# Side-chain edits in a minibinder against a Pseudonocardia protein

The target is a UbiC transcription regulator-associated domain-containing protein from Pseudonocardia, possibly shown as a single domain.

Target sequence: MSHPTSVHGLRRDQDRLIRLLRDSDSATKTLSGWTGSPINLRMVSRRDDMLADSEFADLDLWRTAPVQRREVCLLDARGTVLSAATSVVVLSRLPRAAASELCETDIPLGLVLARLQVRRHTLEVIRKAWAGGEETEVLFEVTARMDIGGIPVAMVHEKYTEDAVHSAVPEAQP

Starting binder, 78 residues: DDDDDDDFITIIEFYRALRELRRRYRRDKKDGKDNREFKRDLRKLLRDLFNWSKSSDDFDHYSFFFEEFLEFFKEVLQ

Co-folded model of the target and the binder:
Amino acid sequence: MSHPTSVHGLRRDQDRLIRLLRDSDSATKTLSGWTGSPINLRMVSRRDDMLADSEFADLDLWRTAPVQRREVCLLDARGTVLSAATSVVVLSRLPRAAASELCETDIPLGLVLARLQVRRHTLEVIRKAWAGGEETEVLFEVTARMDIGGIPVAMVHEKYTEDAVHSAVPEAQP
Amino acid sequence: DDDDDDDFITIIEFYRALRELRRRYRRDKKDGKDNREFKRDLRKLLRDLFNWSKSSDDFDHYSFFFEEFLEFFKEVLQ
């Protein structure tokens, strides 16, 4: 079992978490397995907006569309912030009932998308430059596209904390 | 009711057809082709979408998808 007490151990754990996130359809599920903890979602904000021109290509859109922008934090059972995420959901590309739920209730986006058999596609991972042992809140960022039935319906941008990487459960056995 | 589910399945099918036609269009443009079969398939898809729009209670919700599809039609059939 590796121990993340060194820069090499931290980078190895960081690389492993990134691989798990790339291979998963759910960041919450990945973090639950990674930490051995239930993952709680904290809604920071939710607002209606129109899709920005810079967002068109990744969502396979040629024009603006009504979207919902969401900001959340994912926490372990002790309240440790593992990630902060923003998302843009193209409401007109979801079933009407699902879009209405997102607009009218506090239902987690991940739950709605899982019911619709979402697939997650990691588009980019940006590793942050470390500050040589100083406090670093965000170690890496992931940009992913969420597809349902082959239709891009959402983009997510996730910022993963140093605490997330350090929260790996010790490997008891393979 | 199951009307929303049926419309969403229909929208998925339209999107898949549109994506395939866009892929064929880009490939054929690269090769310098003007393909009668492609244009026929595109016109059929437009007719099907128009007919669906007349019968669907959910068309207003999906109107932005329809406008996206129409933008592609204008590019190709004009």

The site lies largely on target loops around Asp60–Arg63, Leu91–Pro95 and Gly149–Gly150, with neighboring Arg96, Ile148 and Ile151. The binder meets it mainly through helices 1 and 3. All structures and binding effects come from computer models and are not measurements. Each candidate is compared with the template, the best design so far.

## 1. F65N, E67L, E68D

These helix 3 edits leave predicted binding about the same and are not kept. Unlike Phe65, Asn65 hydrogen-bonds to the backbone of target Ser92. Leu67's backbone bonds to target Arg63, which Glu67 only grazed. Asp68 trades Glu68's salt bridge with target Arg93 for bonds to the Trp62 and Arg63 backbone. Binder Tyr15 also switches its hydrogen bond from target Asp60 to Arg93, and these exchanges may offset one another.

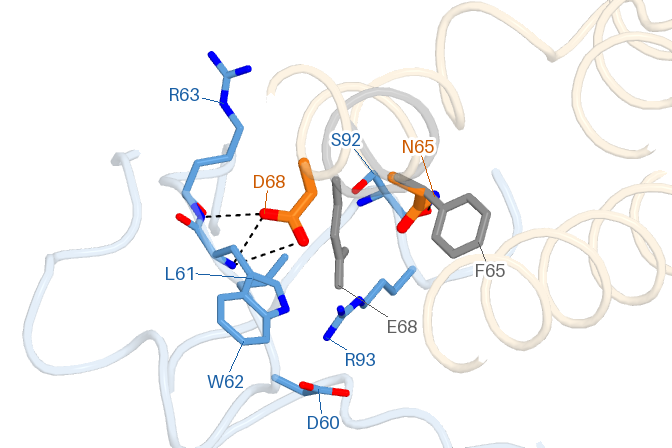
E68D and F65N near target Trp62, Arg63, Ser92 and Arg93, with old side chains gray, new ones orange and target residues blue. Each close-up shows one of several predicted models, with close polar atoms joined by dashes; some don't hold up in repeat predictions, and the text doesn't count them.

## 2. I11F, Y15F, F64E

The combination gives a predicted gain and becomes the template. In helix 1, Phe11 reaches target Arg93, whereas Ile11 only brushed Ile151. Phe15 lacks the hydroxyl that bonded to target Asp60, but lies against Arg93 and Ile151. In helix 3, Glu64 keeps Phe64's contact with target Pro66. Aromatic rings suit arginine's flat, charged end, which may explain the gain, though no edit is isolated.

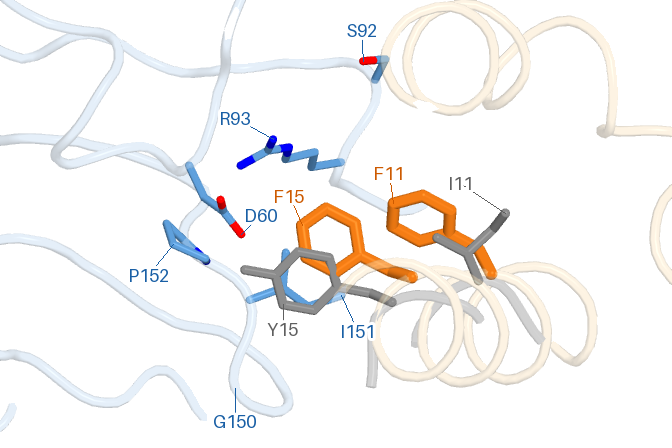
Y15F and I11F near target Asp60, Arg93 and Ile151.

## 3. I12Y, F15W, R22F

This candidate is far less likely to bind, by the model, and is dropped. It has no reliable placement on the target. In the template's helix 1, Ile12 and Phe15 rest on target Ile151, while Arg22 pairs with target Asp60. Larger rings may crowd Ile151, and Phe22 cannot form a salt bridge.

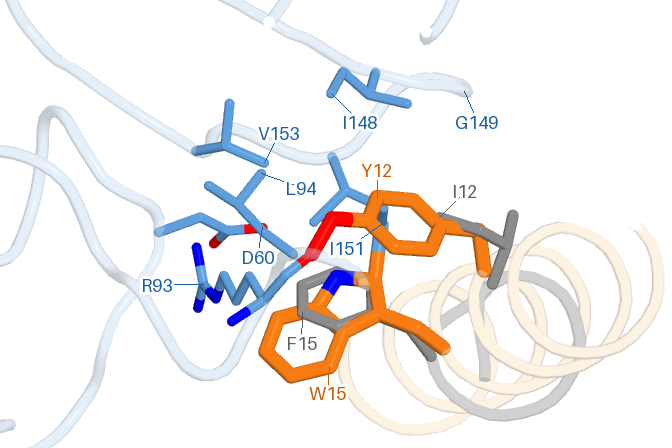
I12Y and F15W near target Arg93, Gly149 and Ile151.

## 4. D5A, R19S, R22F

A large predicted loss rules out these helix 1 edits. Ser19 loses Arg19's salt bridge with target Asp60 and its bond to the Gly150 backbone. Phe22 still touches target Trp62 but also gives up a salt bridge with Asp60. Position 5 makes no lasting contact either way, so removing both arginines is the likelier cause.

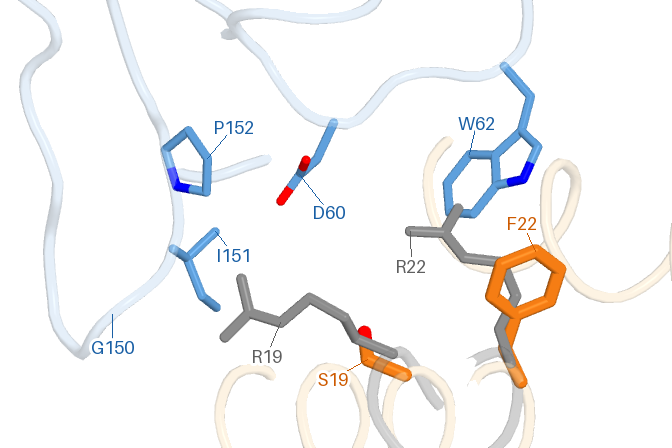
R19S and R22F near target Asp60, Trp62 and Gly150.

## 5. I12L, E68D, L77P

Together these edits are predicted to improve binding, and all enter the template. Leu12 keeps Ile12's contact with target Ile151, and loop position 77 stays out of the interface. Where Glu68 simply leaned on target Trp62 and Arg63, Asp68 hydrogen-bonds to their backbone. The shorter acid may fit this loop better, although candidate 1 carries it without an overall benefit.

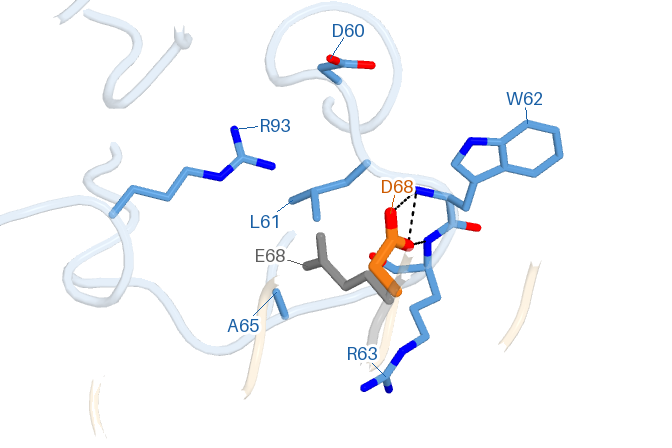
E68D near target Leu61, Trp62 and Arg63.

## 6. F8M, R16H, D68E

This set is predicted to impair binding severely and is discarded, with no dependable complex to inspect. In the template, Phe8 of helix 1 covers target Leu94, Pro95 and Ile148, while Arg16 bonds to the Gly149 backbone. Flexible methionine and shorter histidine may replace them poorly. Reversing E68D could contribute, but earlier templates dock with Glu68, so it is unlikely to be the whole explanation.

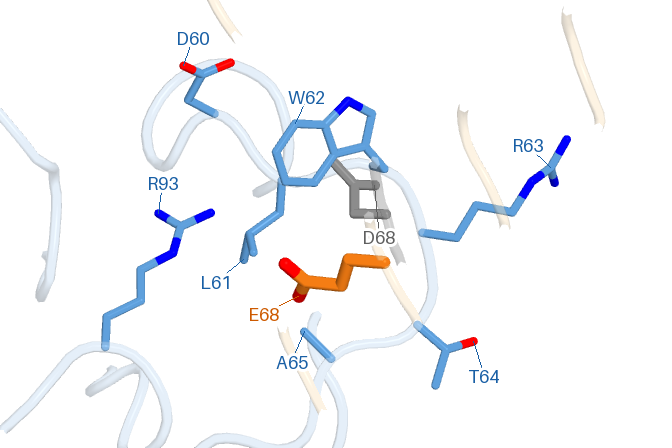
D68E near target Leu61, Trp62 and Arg63.

## 7. L12W, E67T, D68V

The result is a large predicted loss, and the template stands. The model cannot place this binder with confidence. Thr67 cannot reproduce Glu67's salt bridge with target Arg63, and valine's side chain cannot accept Asp68's hydrogen bonds. Trp12, like Tyr12 earlier, may be too bulky beside target Ile151.

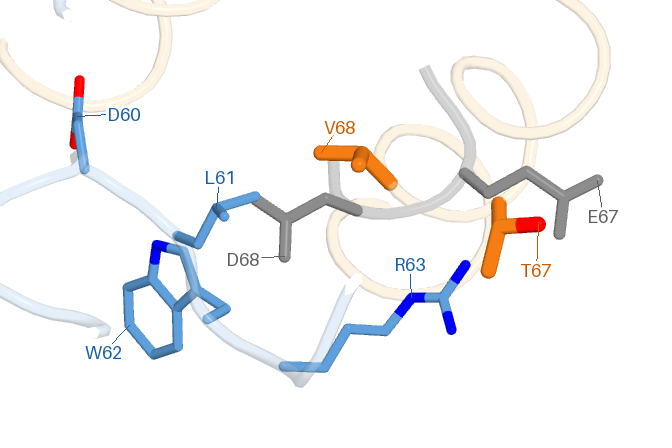
D68V and E67T near target Trp62 and Arg63, with the variant laid onto the template's pose.

## 8. F65N

With this single edit the binder is more likely to bind, by the model, and it becomes the template. Phe65 had no stable partner, whereas Asn65 nestles against target Ser92 and Arg93 and hydrogen-bonds to both, including the Ser92 backbone. Its small amide can donate and accept hydrogen bonds, which appears to suit this loop. The neutral result in candidate 1 suggests that the benefit depends on the accompanying residues.

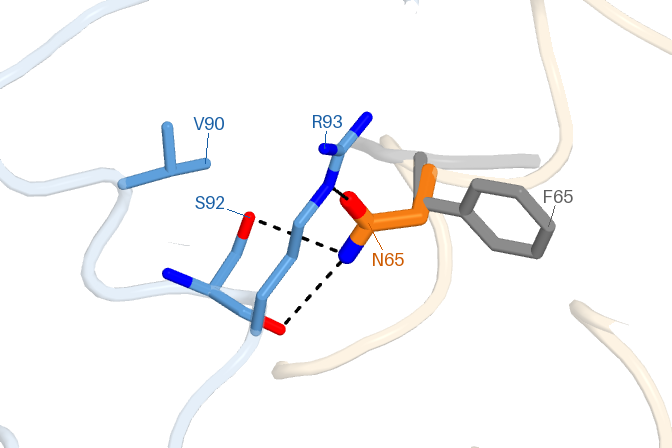
F65N near target Val90, Ser92 and Arg93.

## 9. R16G, L18Y, E71A

These edits are predicted to impair binding and are not retained. Gly16 loses Arg16's bond to the target Gly149 backbone and most of its contact with Ile151. Glycine may also destabilize helix 1. Positions 18 and 71 previously had no steady partners, and now Tyr18 grazes target Trp62 and Ala71 touches Arg63. These additions apparently do not compensate.

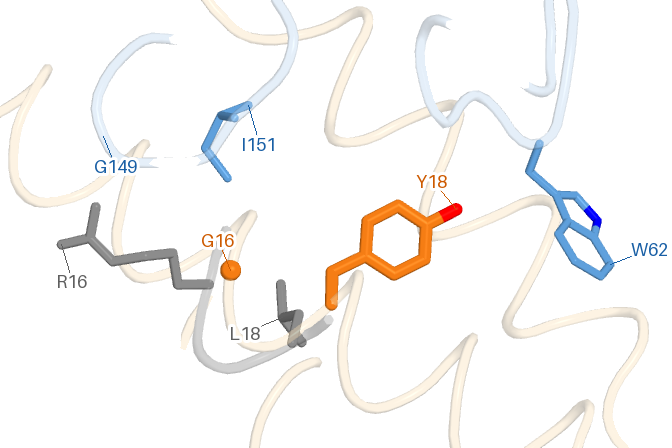
R16G and L18Y near target Trp62, Gly149 and Ile151.

## 10. D60A

Predicted binding is essentially unchanged, so the template stays. Binder Asp60, in helix 3, forms a salt bridge with target Arg96 that alanine cannot. The bridge seems dispensable, perhaps because binder Asp58 also pairs with Arg96.

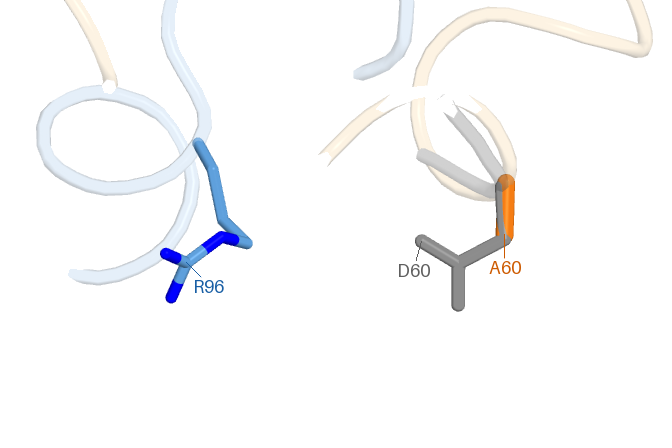
D60A near target Arg96.

## 11. D2E

This edit brings neither a predicted gain nor a loss and is not adopted. It preserves the charge at the start of helix 1, where neither side chain engages the target.

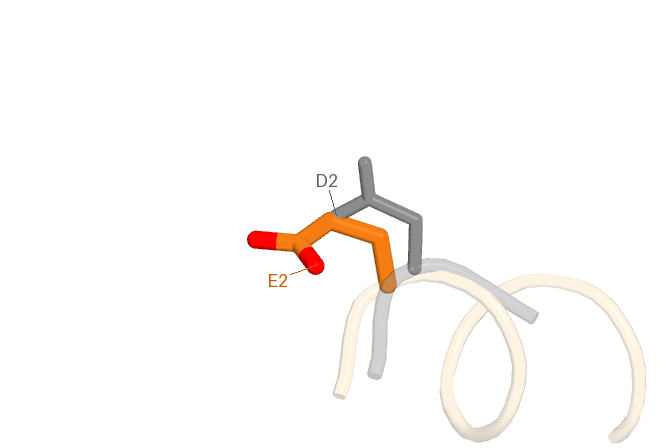
D2E, with no target residue close enough to be drawn.

## 12. D4Y, H61L, N65E

By the model, this candidate is much less likely to bind, and it is set aside. In helix 1, Tyr4 reaches target Leu116 and Ile148, whereas Asp4 only skimmed Ala97. In helix 3, Leu61 still touches target Arg96 but loses His61's bonds to the Leu91 and Leu94 backbone. Glu65 gains a salt bridge with target Arg93 but loses the Ser92 backbone bond. The lost backbone bonds plausibly outweigh the new contacts.

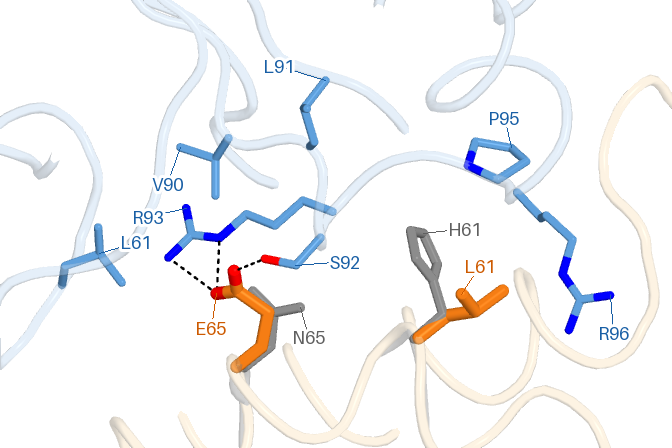
N65E and H61L near target Leu91, Ser92, Arg93 and Arg96.

## 13. N65L, F69L, E71D

These helix 3 edits produce a predicted loss and are not carried forward. Nonpolar Leu65 gives up Asn65's contacts with target Ser92 and Arg93, and binder Asp68 loses its bond to the target Trp62 backbone. Position 69 remains marginal beside Trp62. Asp71 adds a salt bridge with target Arg63, apparently too little to offset the losses.

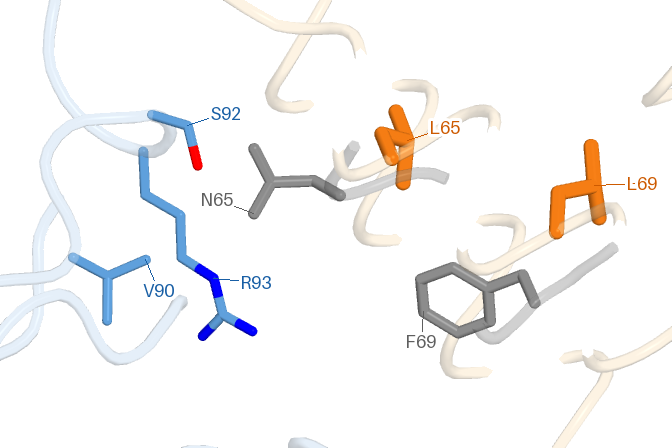
N65L and F69L near target Ser92 and Arg93.

## 14. D7A, F14L, E71A

The candidate is about as likely to bind as the template, by the model, and does not replace it. Positions 7 and 14 in helix 1 and 71 in helix 3 have no persistent target contacts before or after. New bonds from binder Asp4 to the target Arg96 and Ala97 backbone bring no evident benefit.

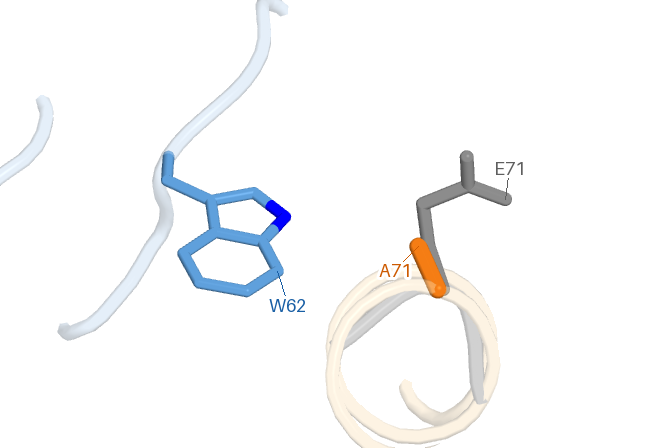
E71A near target Trp62.

## 15. Y62D

This edit alone causes a large predicted loss and is rejected. Binder Tyr62, in helix 3, only lightly touches target Ser92 and Leu94–Arg96, yet with aspartate the model finds no convincing binding arrangement. Such faint contacts do not explain the result. The ring may support the binder's fold, or a charge may be poorly tolerated here.

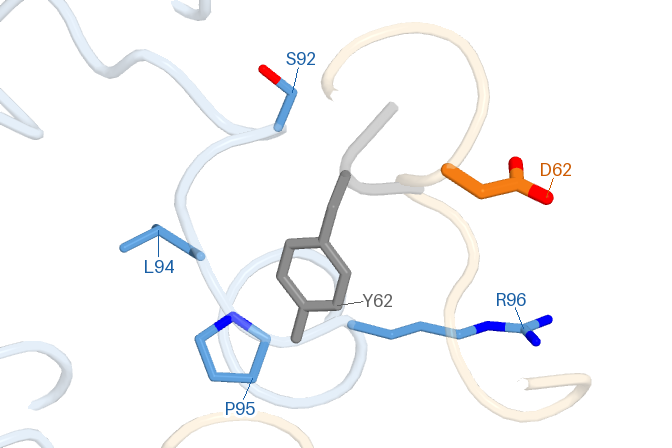
Y62D near target Ser92, Leu94, Pro95 and Arg96.

## The resulting design and what the target favors

Candidate 8 is the best overall, carrying I11F, L77P, I12L, Y15F, F64E, F65N and E68D. It shows a large predicted gain over the start, with a confidently modelled interface.

Final sequence: DDDDDDDFITFLEFFRALRELRRRYRRDKKDGKDNREFKRDLRKLLRDLFNWSKSSDDFDHYSENFEDFLEFFKEVPQ

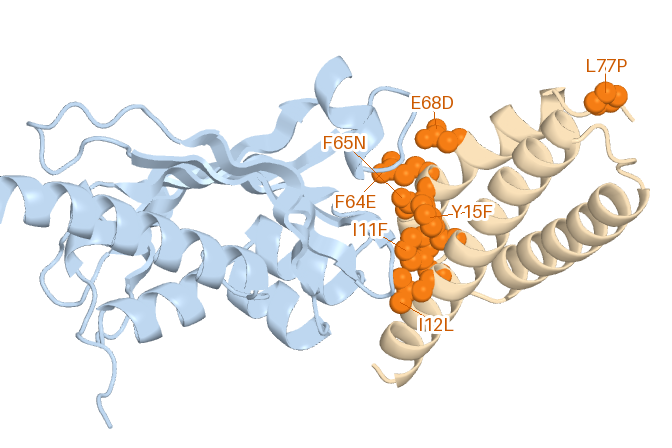
The final complex, with the target pale blue, the binder pale orange and side chains that differ from the start as orange spheres.

On binder helix 1, the predictions favor Phe8 over target Leu94, Pro95 and Ile148, Phe11 and Phe15 against Arg93, and a medium aliphatic residue at 12 against Ile151. Arginines at 16, 19 and 22 reach the target Gly149–Gly150 backbone and Asp60.

On helix 3, they favor compact polar side chains that bond to the target backbone: His61 and Asn65 at Leu91–Leu94, and Asp68 at Trp62. Binder Glu67 and Asp58 complement target Arg63 and Arg96, while binder Asp60 appears optional.

The predictions argue against bulky rings at binder position 12, removing the helix 1 arginines, nonpolar residues at 61, 65 or 68, and aspartate in place of Tyr62. Most of these inferences rest on combined edits, with the most direct evidence supporting Asn65 and Tyr62.